User: The target is a universal stress protein from an unclassified Arthrobacter.

Target sequence: MVQSQQPLLVAVYPGQPPAVVAEAAHLATAMNCPLVCAYANPTRYPVTESLDGSVDSAPLDPDFMDDDGDTFPVKLAARLGKQLDPLHVQWRALLLAGDAAAALARCAEIIHPSMIVIGTSTDNHSPLHKILSRSVAVKLARAQRCSVLVVPVHHAAQAQDGQ

Starting minibinder: SETERRLRVYEPRLRESLGFNLPVIRAILVRKGLPVAESERAYVERIVERRLSLRRAAVEAELAAARRAN

Predicted starting complex, target first:
């Protein structure tokens, strides 16, 4: 029997704690489905959407030196590969643009993931990192056709378990 | 026209997306030394005008290509 393999969609960004991707990979393995690791570049805005869920984008500031903002960050891809390749989960990197919640909601309308996985903000209370804010979860819930899983990222909780 | 229909669908989506980007737009205006309250709307409208112009051209090229394929 051939099943429709809806991917899991996980929000990623440079400097993200590895626990979020680790939990998403664990779930993808348990569900025997692929994992899409999406990064929304906040300095750009989407212009055109592609069938694979990626977007063409343009810089919000055309005067700013836009190094390679139209490509997935090389160091982030390398970190994901180092973390995910040993787990033998099928995964791919996906480049989005703009506000993370809006970008993930639009992407979900295109690729129809079974679940969207996001992390919380950092435990140092970096209060307005929009990928991890409460408004990200609310925006996704309002527009969503799939479940949203919020992975808590907290130094104290991890220290309790491991120490 | 089909072009006008597609632009009517595209523009609200673009404006909604840019609305979520307002904090970054404000940061850009501050970096450029421009007054945020007086500049924010004009900045957004310039992006919208440029994107609608480019989108119209792209849609018309797609429709012309589709007519040649028939």

Expert: All structures and outcomes here come from computation, with no affinities measured.

User: The first step is I25W with I47F. Binder Ile25 rests on target Leu60, and binder Ile47 on target Tyr45. How would this variant fare against the starting design, our template?

Expert: It is predicted to fare far worse. No reliable pose emerges, perhaps because the aromatic rings crowd spaces that suit isoleucine.

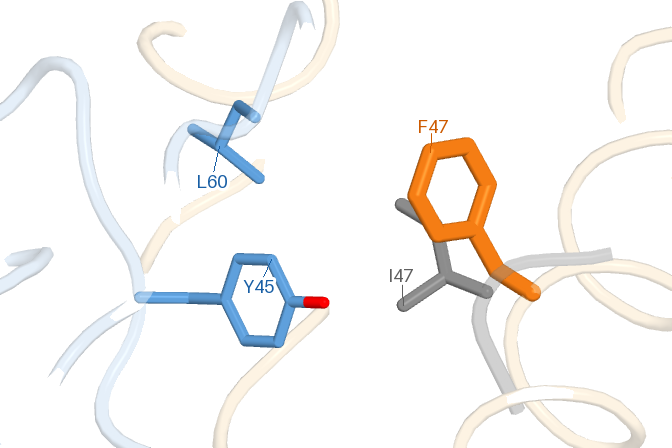
I47F near target Tyr45 and Leu60, with the old side chain gray, the new one orange and target residues blue. Here and below, any dashes link polar atoms that lie close in one sampled model; some don't hold up in repeat predictions, and the text doesn't count them.

User: Binder Leu18 touches target Tyr45, and binder Arg31 forms a salt bridge with target Asp61. How would L18F with R31P change the interaction?

Expert: It would greatly weaken it, according to the prediction, which finds no settled pose. Proline cannot form the salt bridge and tends to disrupt helices, though the bulkier Phe18 may also contribute.

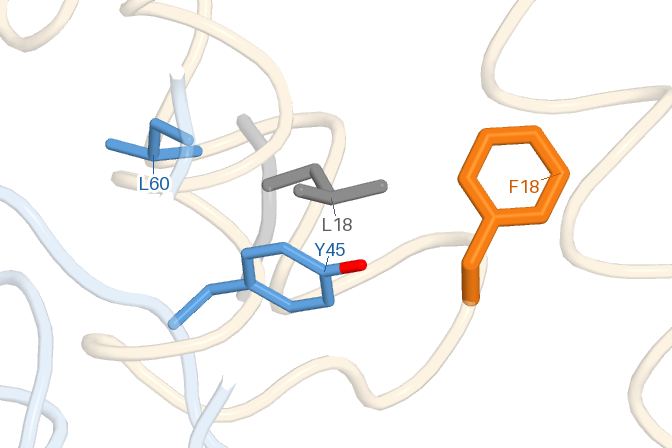
L18F overlaid on the template's pose, near target Tyr45 and Leu60.

User: Binder Phe20 lies against target Asp99 and Ala102, and binder Ile28 against target Leu60 and Asp61. Is the F20H, I28Y variant stronger?

Expert: No, it is predicted to be much weaker. Its placement is uncertain, so contacts cannot tell us which mutation is responsible.

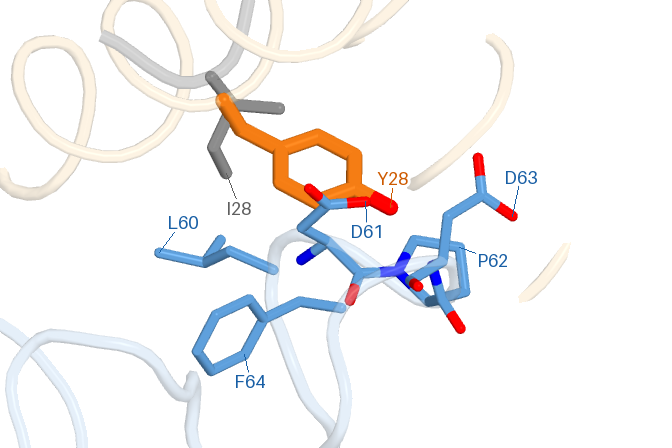
I28Y overlaid on the template's pose, beside target Leu60 through Phe64.

User: Binder Arg51 hydrogen-bonds to target Tyr45 and touches target Val47, while binder Ile25 meets target Leu60. Is I25M with R51I worse at binding?

Expert: Yes, far worse in the prediction, with no dependable pose. Isoleucine's side chain cannot hydrogen-bond, and its branch near the backbone may fit poorly here, but methionine could share the blame.

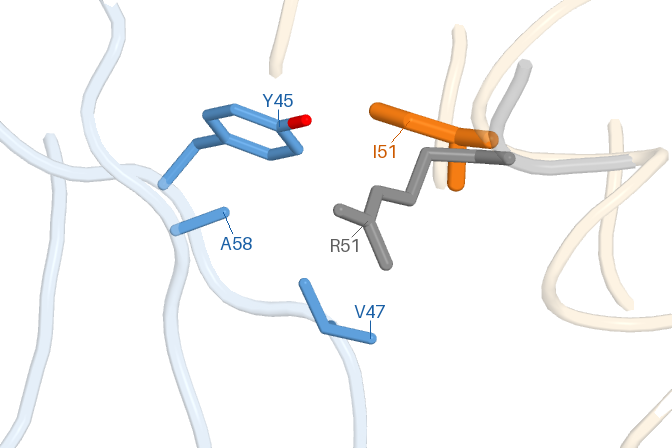
R51I overlaid on the template's pose, near target Tyr45, Val47 and Ala58.

User: Binder Leu18 contacts target Tyr45, and binder Arg55 only grazes target Thr48. What affinity change is expected for L18I with R55F?

Expert: A large decrease is expected. The variant has no convincing pose, and the modest original contacts don't explain so big a loss.

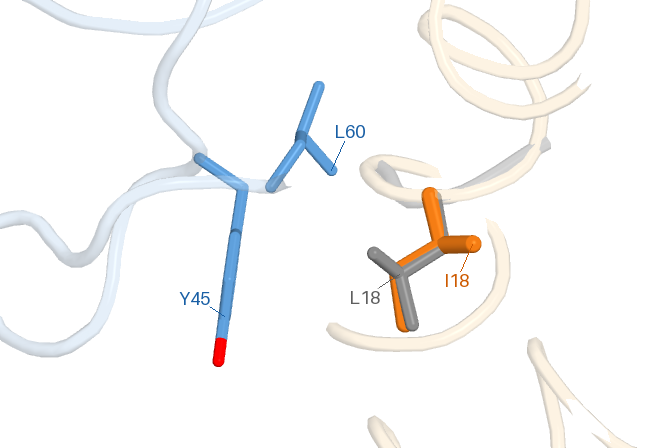
L18I overlaid on the template's pose, near target Tyr45 and Leu60.

User: Binder Phe20 covers target Asp99 and Ala102, and binder Val24 touches target Leu60. Explain what F20L with V24M does.

Expert: It impairs predicted binding. Leu20 keeps only target Ala102, while Met24 reaches target Pro42 as well as Leu60. Binder Leu14's contact and Arg51's hydrogen bond with target Tyr45 both disappear, which may outweigh that gain.

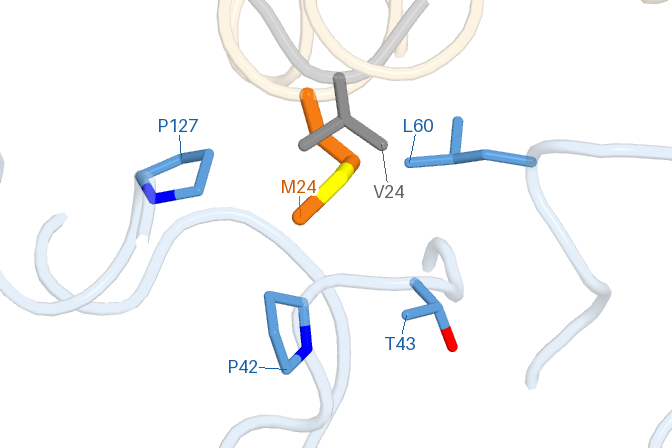
V24M among target Pro42, Thr43, Leu60 and Pro127.

User: How would F20Q with R55G fare? These replace the binder's ring against target Asp99 and Ala102 and its faint contact with target Thr48.

Expert: Likely on par with the template, by prediction. Gln20 still touches target Ala102, and Gly55 makes no lasting contact. Neither original side chain appears essential, and the template stays.

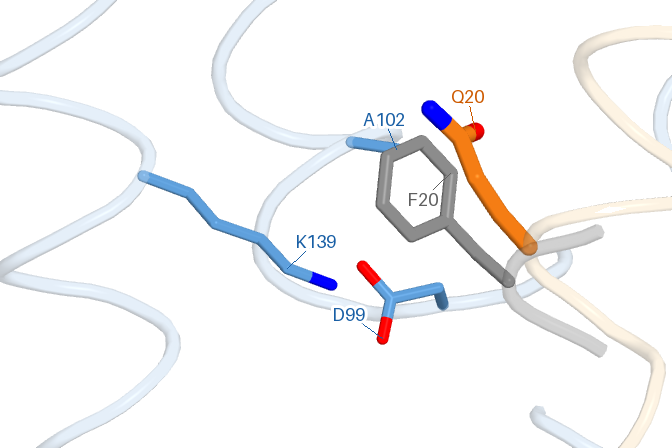
F20Q near target Asp99, Ala102 and Lys139.

User: How would F20R with R51T change the interaction? Binder Phe20 meets target Asp99 and Ala102, and binder Arg51 meets target Tyr45 and Val47.

Expert: It is predicted to weaken it sharply, leaving no trustworthy pose. Arg20 might be repelled by nearby target Lys139, and threonine, like isoleucine, branches close to the backbone at position 51.

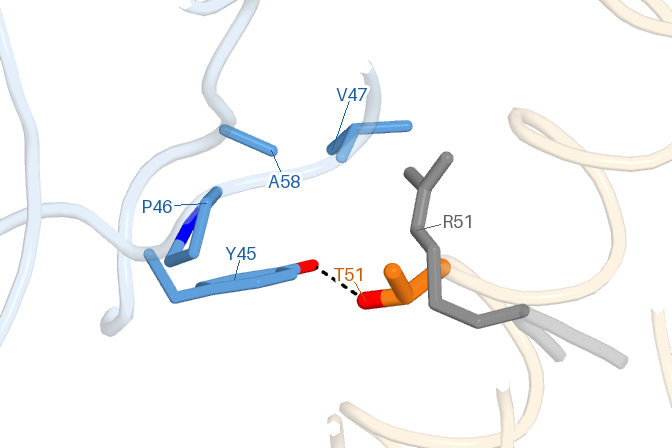
R51T near target Tyr45, Pro46, Val47 and Ala58.

User: Binder Ile25 touches target Leu60, and binder Lys32 forms salt bridges with target Asp61 and Asp63. Is I25H with K32R stronger?

Expert: No, the prediction is weaker. Arg32 keeps the salt bridges, while His25 hydrogen-bonds to target Leu60's backbone and touches target Pro62. However, the binder adopts a different pose, suggesting that the new contacts come at the expense of the original fit.

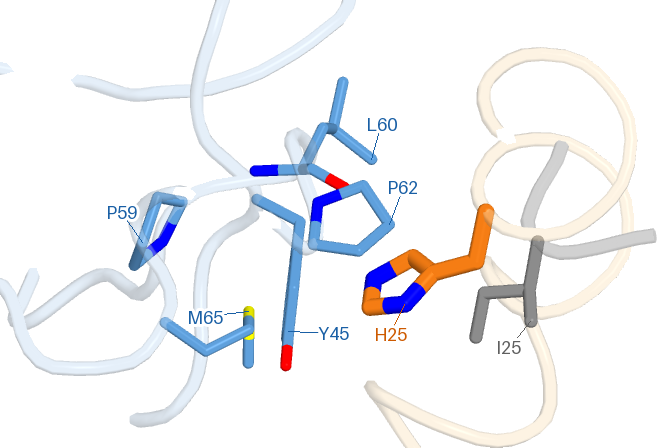
I25H near target Leu60 and Pro62, with the old binder laid onto the new pose.

User: Is F20K with R31K worse? These alter the binder's contact with target Asp99 and Ala102 and its salt bridge to target Asp61.

Expert: Yes, it is predicted to be much worse, with no clear pose. As with Arg20, a positive charge near target Lys139 may be unwelcome, and Lys31 has less reach than arginine.

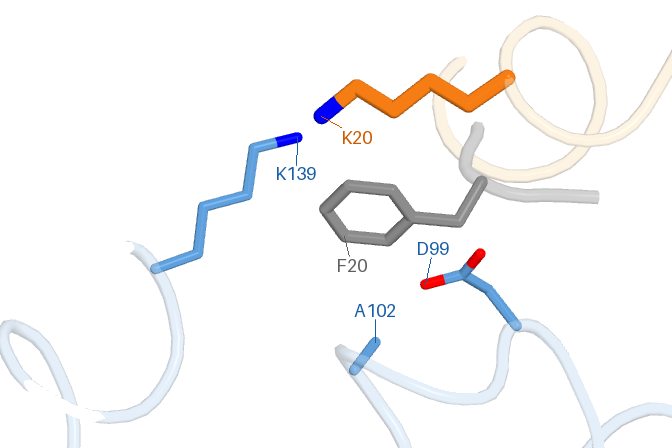
F20K near target Asp99, Ala102 and Lys139.

User: Binder Arg31 pairs with target Asp61, and binder Tyr43 hydrogen-bonds to target Leu60's backbone. What is expected from R31K with Y43F?

Expert: A decrease in predicted affinity. The pose shifts, Lys31 has no steady partner, and Phe43 lies against target Asp61 and Pro62. Binder Arg46 gains a salt bridge with target Asp63, but binder Arg51 loses its hydrogen bond to target Tyr45. Positive charge alone seems insufficient at position 31.

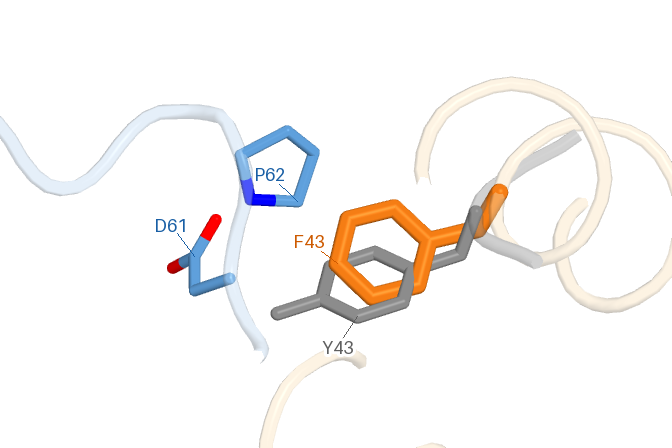
Y43F near target Asp61 and Pro62, with the old binder laid onto the new pose.

User: Explain what F20L with R31L does to binding, given binder Phe20's contact with target Asp99 and Ala102 and binder Arg31's pairing with target Asp61.

Expert: It severely impairs predicted binding, and no pose is reliable. F20L still allows a pose when paired with V24M, so suspicion falls on losing the salt bridge.

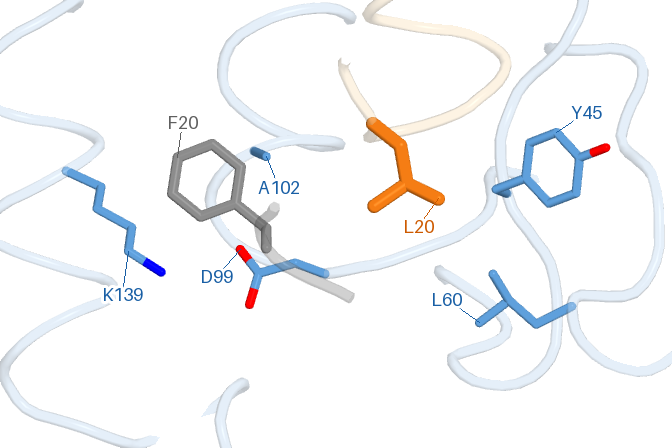
F20L overlaid on the template's pose, near target Asp99, Ala102 and Lys139.

User: Binder Asn21 touches target Leu60, whose backbone accepts a hydrogen bond from binder Tyr43. How would N21Q with Y43F fare?

Expert: Far better in the prediction, so both mutations enter the template. Gln21 hydrogen-bonds to the backbones of target Pro42 and Arg44 and nestles against target Tyr45, Leu60 and Gly98. Phe43 now rests on target Leu60. Glutamine's extra methylene plausibly brings its amide within reach of the backbone, although neither mutation is tested alone.

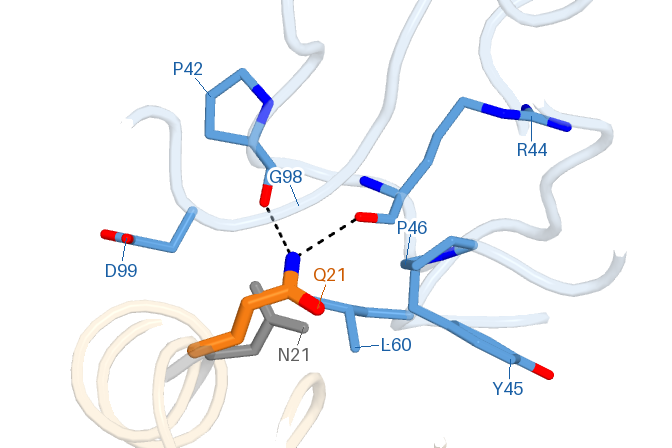
N21Q among target Pro42, Arg44, Tyr45, Leu60 and Gly98.

User: Binder Arg51 hydrogen-bonds to target Tyr45 and touches target Val47, while binder Arg55 brushes target Thr48. How would R51G with R55H change the interaction?

Expert: It is predicted to strengthen it, and this variant becomes the template. Gly51 hydrogen-bonds to target Tyr45 through its own backbone, and His55 to target Val47's backbone. Binder Tyr10 switches its backbone partner from target Val47 to Pro46, and binder Arg13 gains a salt bridge with target Glu49. Glycine may let the second helix approach more closely than isoleucine or threonine would, but the credit belongs to the pair.

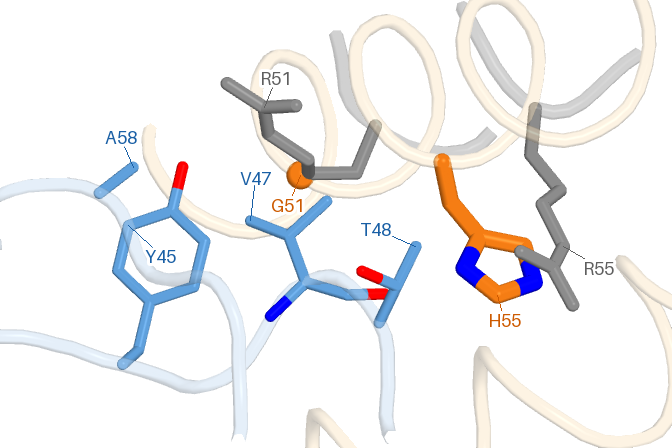
R51G and R55H near target Tyr45, Val47, Thr48 and Ala58.

User: Binder Tyr10 now bonds to target Pro46's backbone and touches target Val47. Binder Ile28 meets target Leu60 and Asp61. Is Y10L with I28N stronger?

Expert: No, it is computed to be far weaker. Leu10 keeps target Val47 but loses the hydrogen bond, and Asn28 merely skims target Phe64. The pose shifts, and binder Gln21 loses its bond to target Arg44. Both mutations probably remove useful anchors.

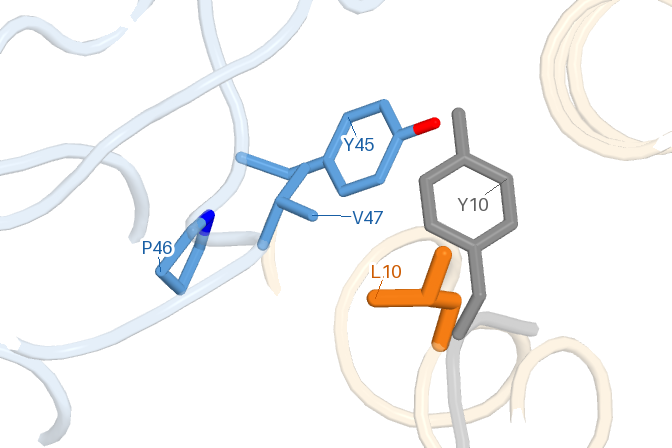
Y10L near target Tyr45, Pro46 and Val47, with the old binder laid onto the new pose.

User: Binder Leu18 now only brushes target Tyr45 and Leu60, while binder Phe43 sits against target Leu60 and Asp61. Is L18S with F43W worse?

Expert: Yes, far worse as modelled. Neither new residue holds a contact, the pose moves, and binder Gly51 loses its bond to target Tyr45. Tryptophan may be too large, or Leu18 may support the binder's own fold.

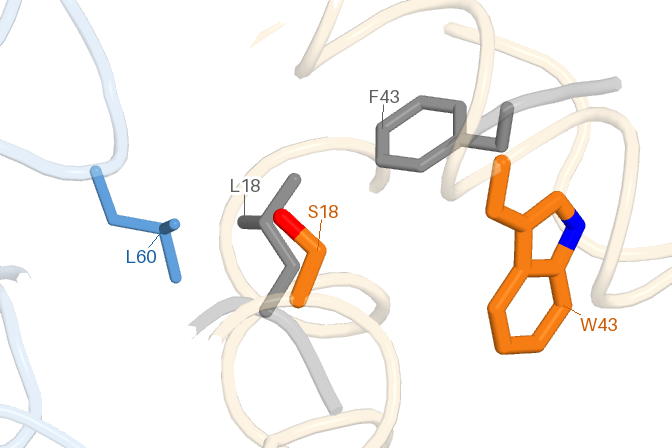
F43W and L18S near target Leu60, with the old binder laid onto the new pose.

User: Binder Arg50 touches target Pro62, and binder Leu54 touches target Val47. What affinity change is expected for R50Q with L54W?

Expert: None to speak of is predicted, so the template stays. Trp54 keeps target Val47, and Gln50 lightly touches target Tyr45. Position 54 apparently has room for a larger ring but gains little from it.

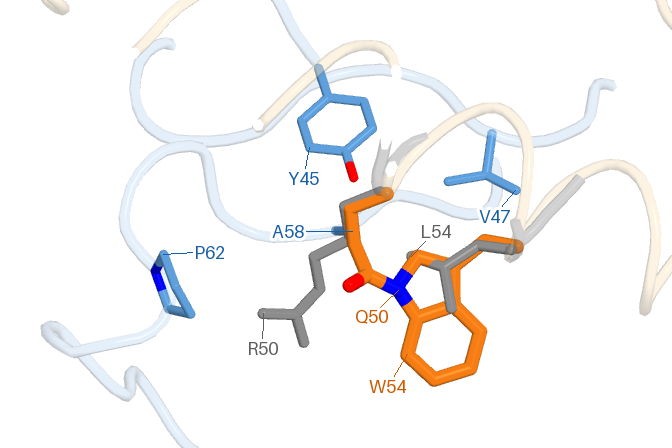
L54W and R50Q near target Tyr45, Val47, Ala58 and Pro62.

User: Explain what Y10H with R50Y does. Binder Tyr10 engages target Pro46 and Val47, and binder Arg50 meets target Pro62.

Expert: It leaves predicted binding about unchanged, and neither mutation is kept. His10 touches target Val47 and hydrogen-bonds to its backbone, apparently doing tyrosine's job. Tyr50 only grazes target Tyr45, and binder Gly51 loses its bond there without a clear net cost.

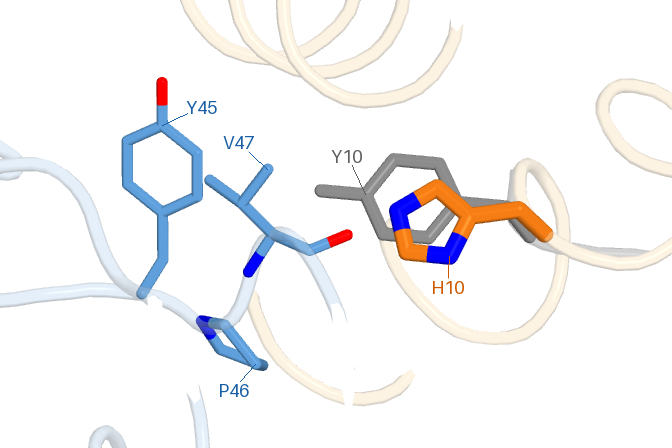
Y10H near target Tyr45, Pro46 and Val47.

User: Which design is best overall, and what does this target want?

Expert: The best carries N21Q, Y43F, R51G and R55H and is predicted to bind far better than the start.

Final sequence: SETERRLRVYEPRLRESLGFQLPVIRAILVRKGLPVAESERAFVERIVERGLSLHRAAVEAELAAARRAN

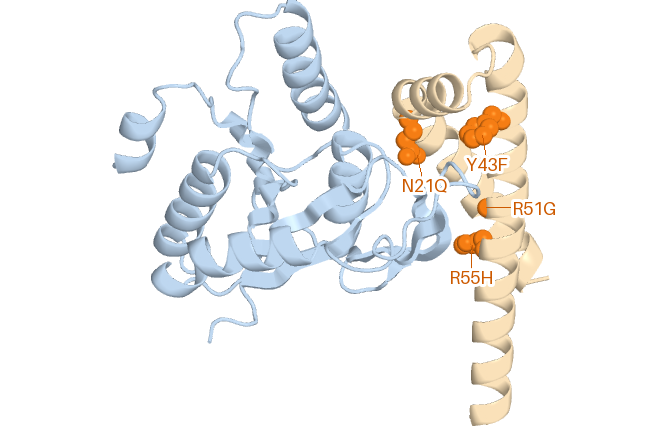
The final complex, with the target pale blue, the binder pale orange and the changed side chains as orange spheres.

The predictions favor a snug hydrophobic fit around target Tyr45 and Leu60, supplied by binder Leu14, Val24, Ile25, Ile28, Phe43 and Ile47. They also favor hydrogen bonds to the target's backbone between Pro42 and Val47, from binder Gln21, His55 and a tyrosine or histidine at position 10, with glycine at position 51. Target Asp61 and Asp63 suit positive partners, here binder Arg31 and Lys32. Binder positions 50 and 54 look tolerant, and position 20 accepts phenylalanine or glutamine.

Since every mutation comes paired, the warnings are inferences. On the binder, the predictions argue against replacing Arg31, Leu18 or Ile25, putting tryptophan at 43, adding bulk at 28 or 47, placing a positive charge at 20, or using isoleucine or threonine at 51.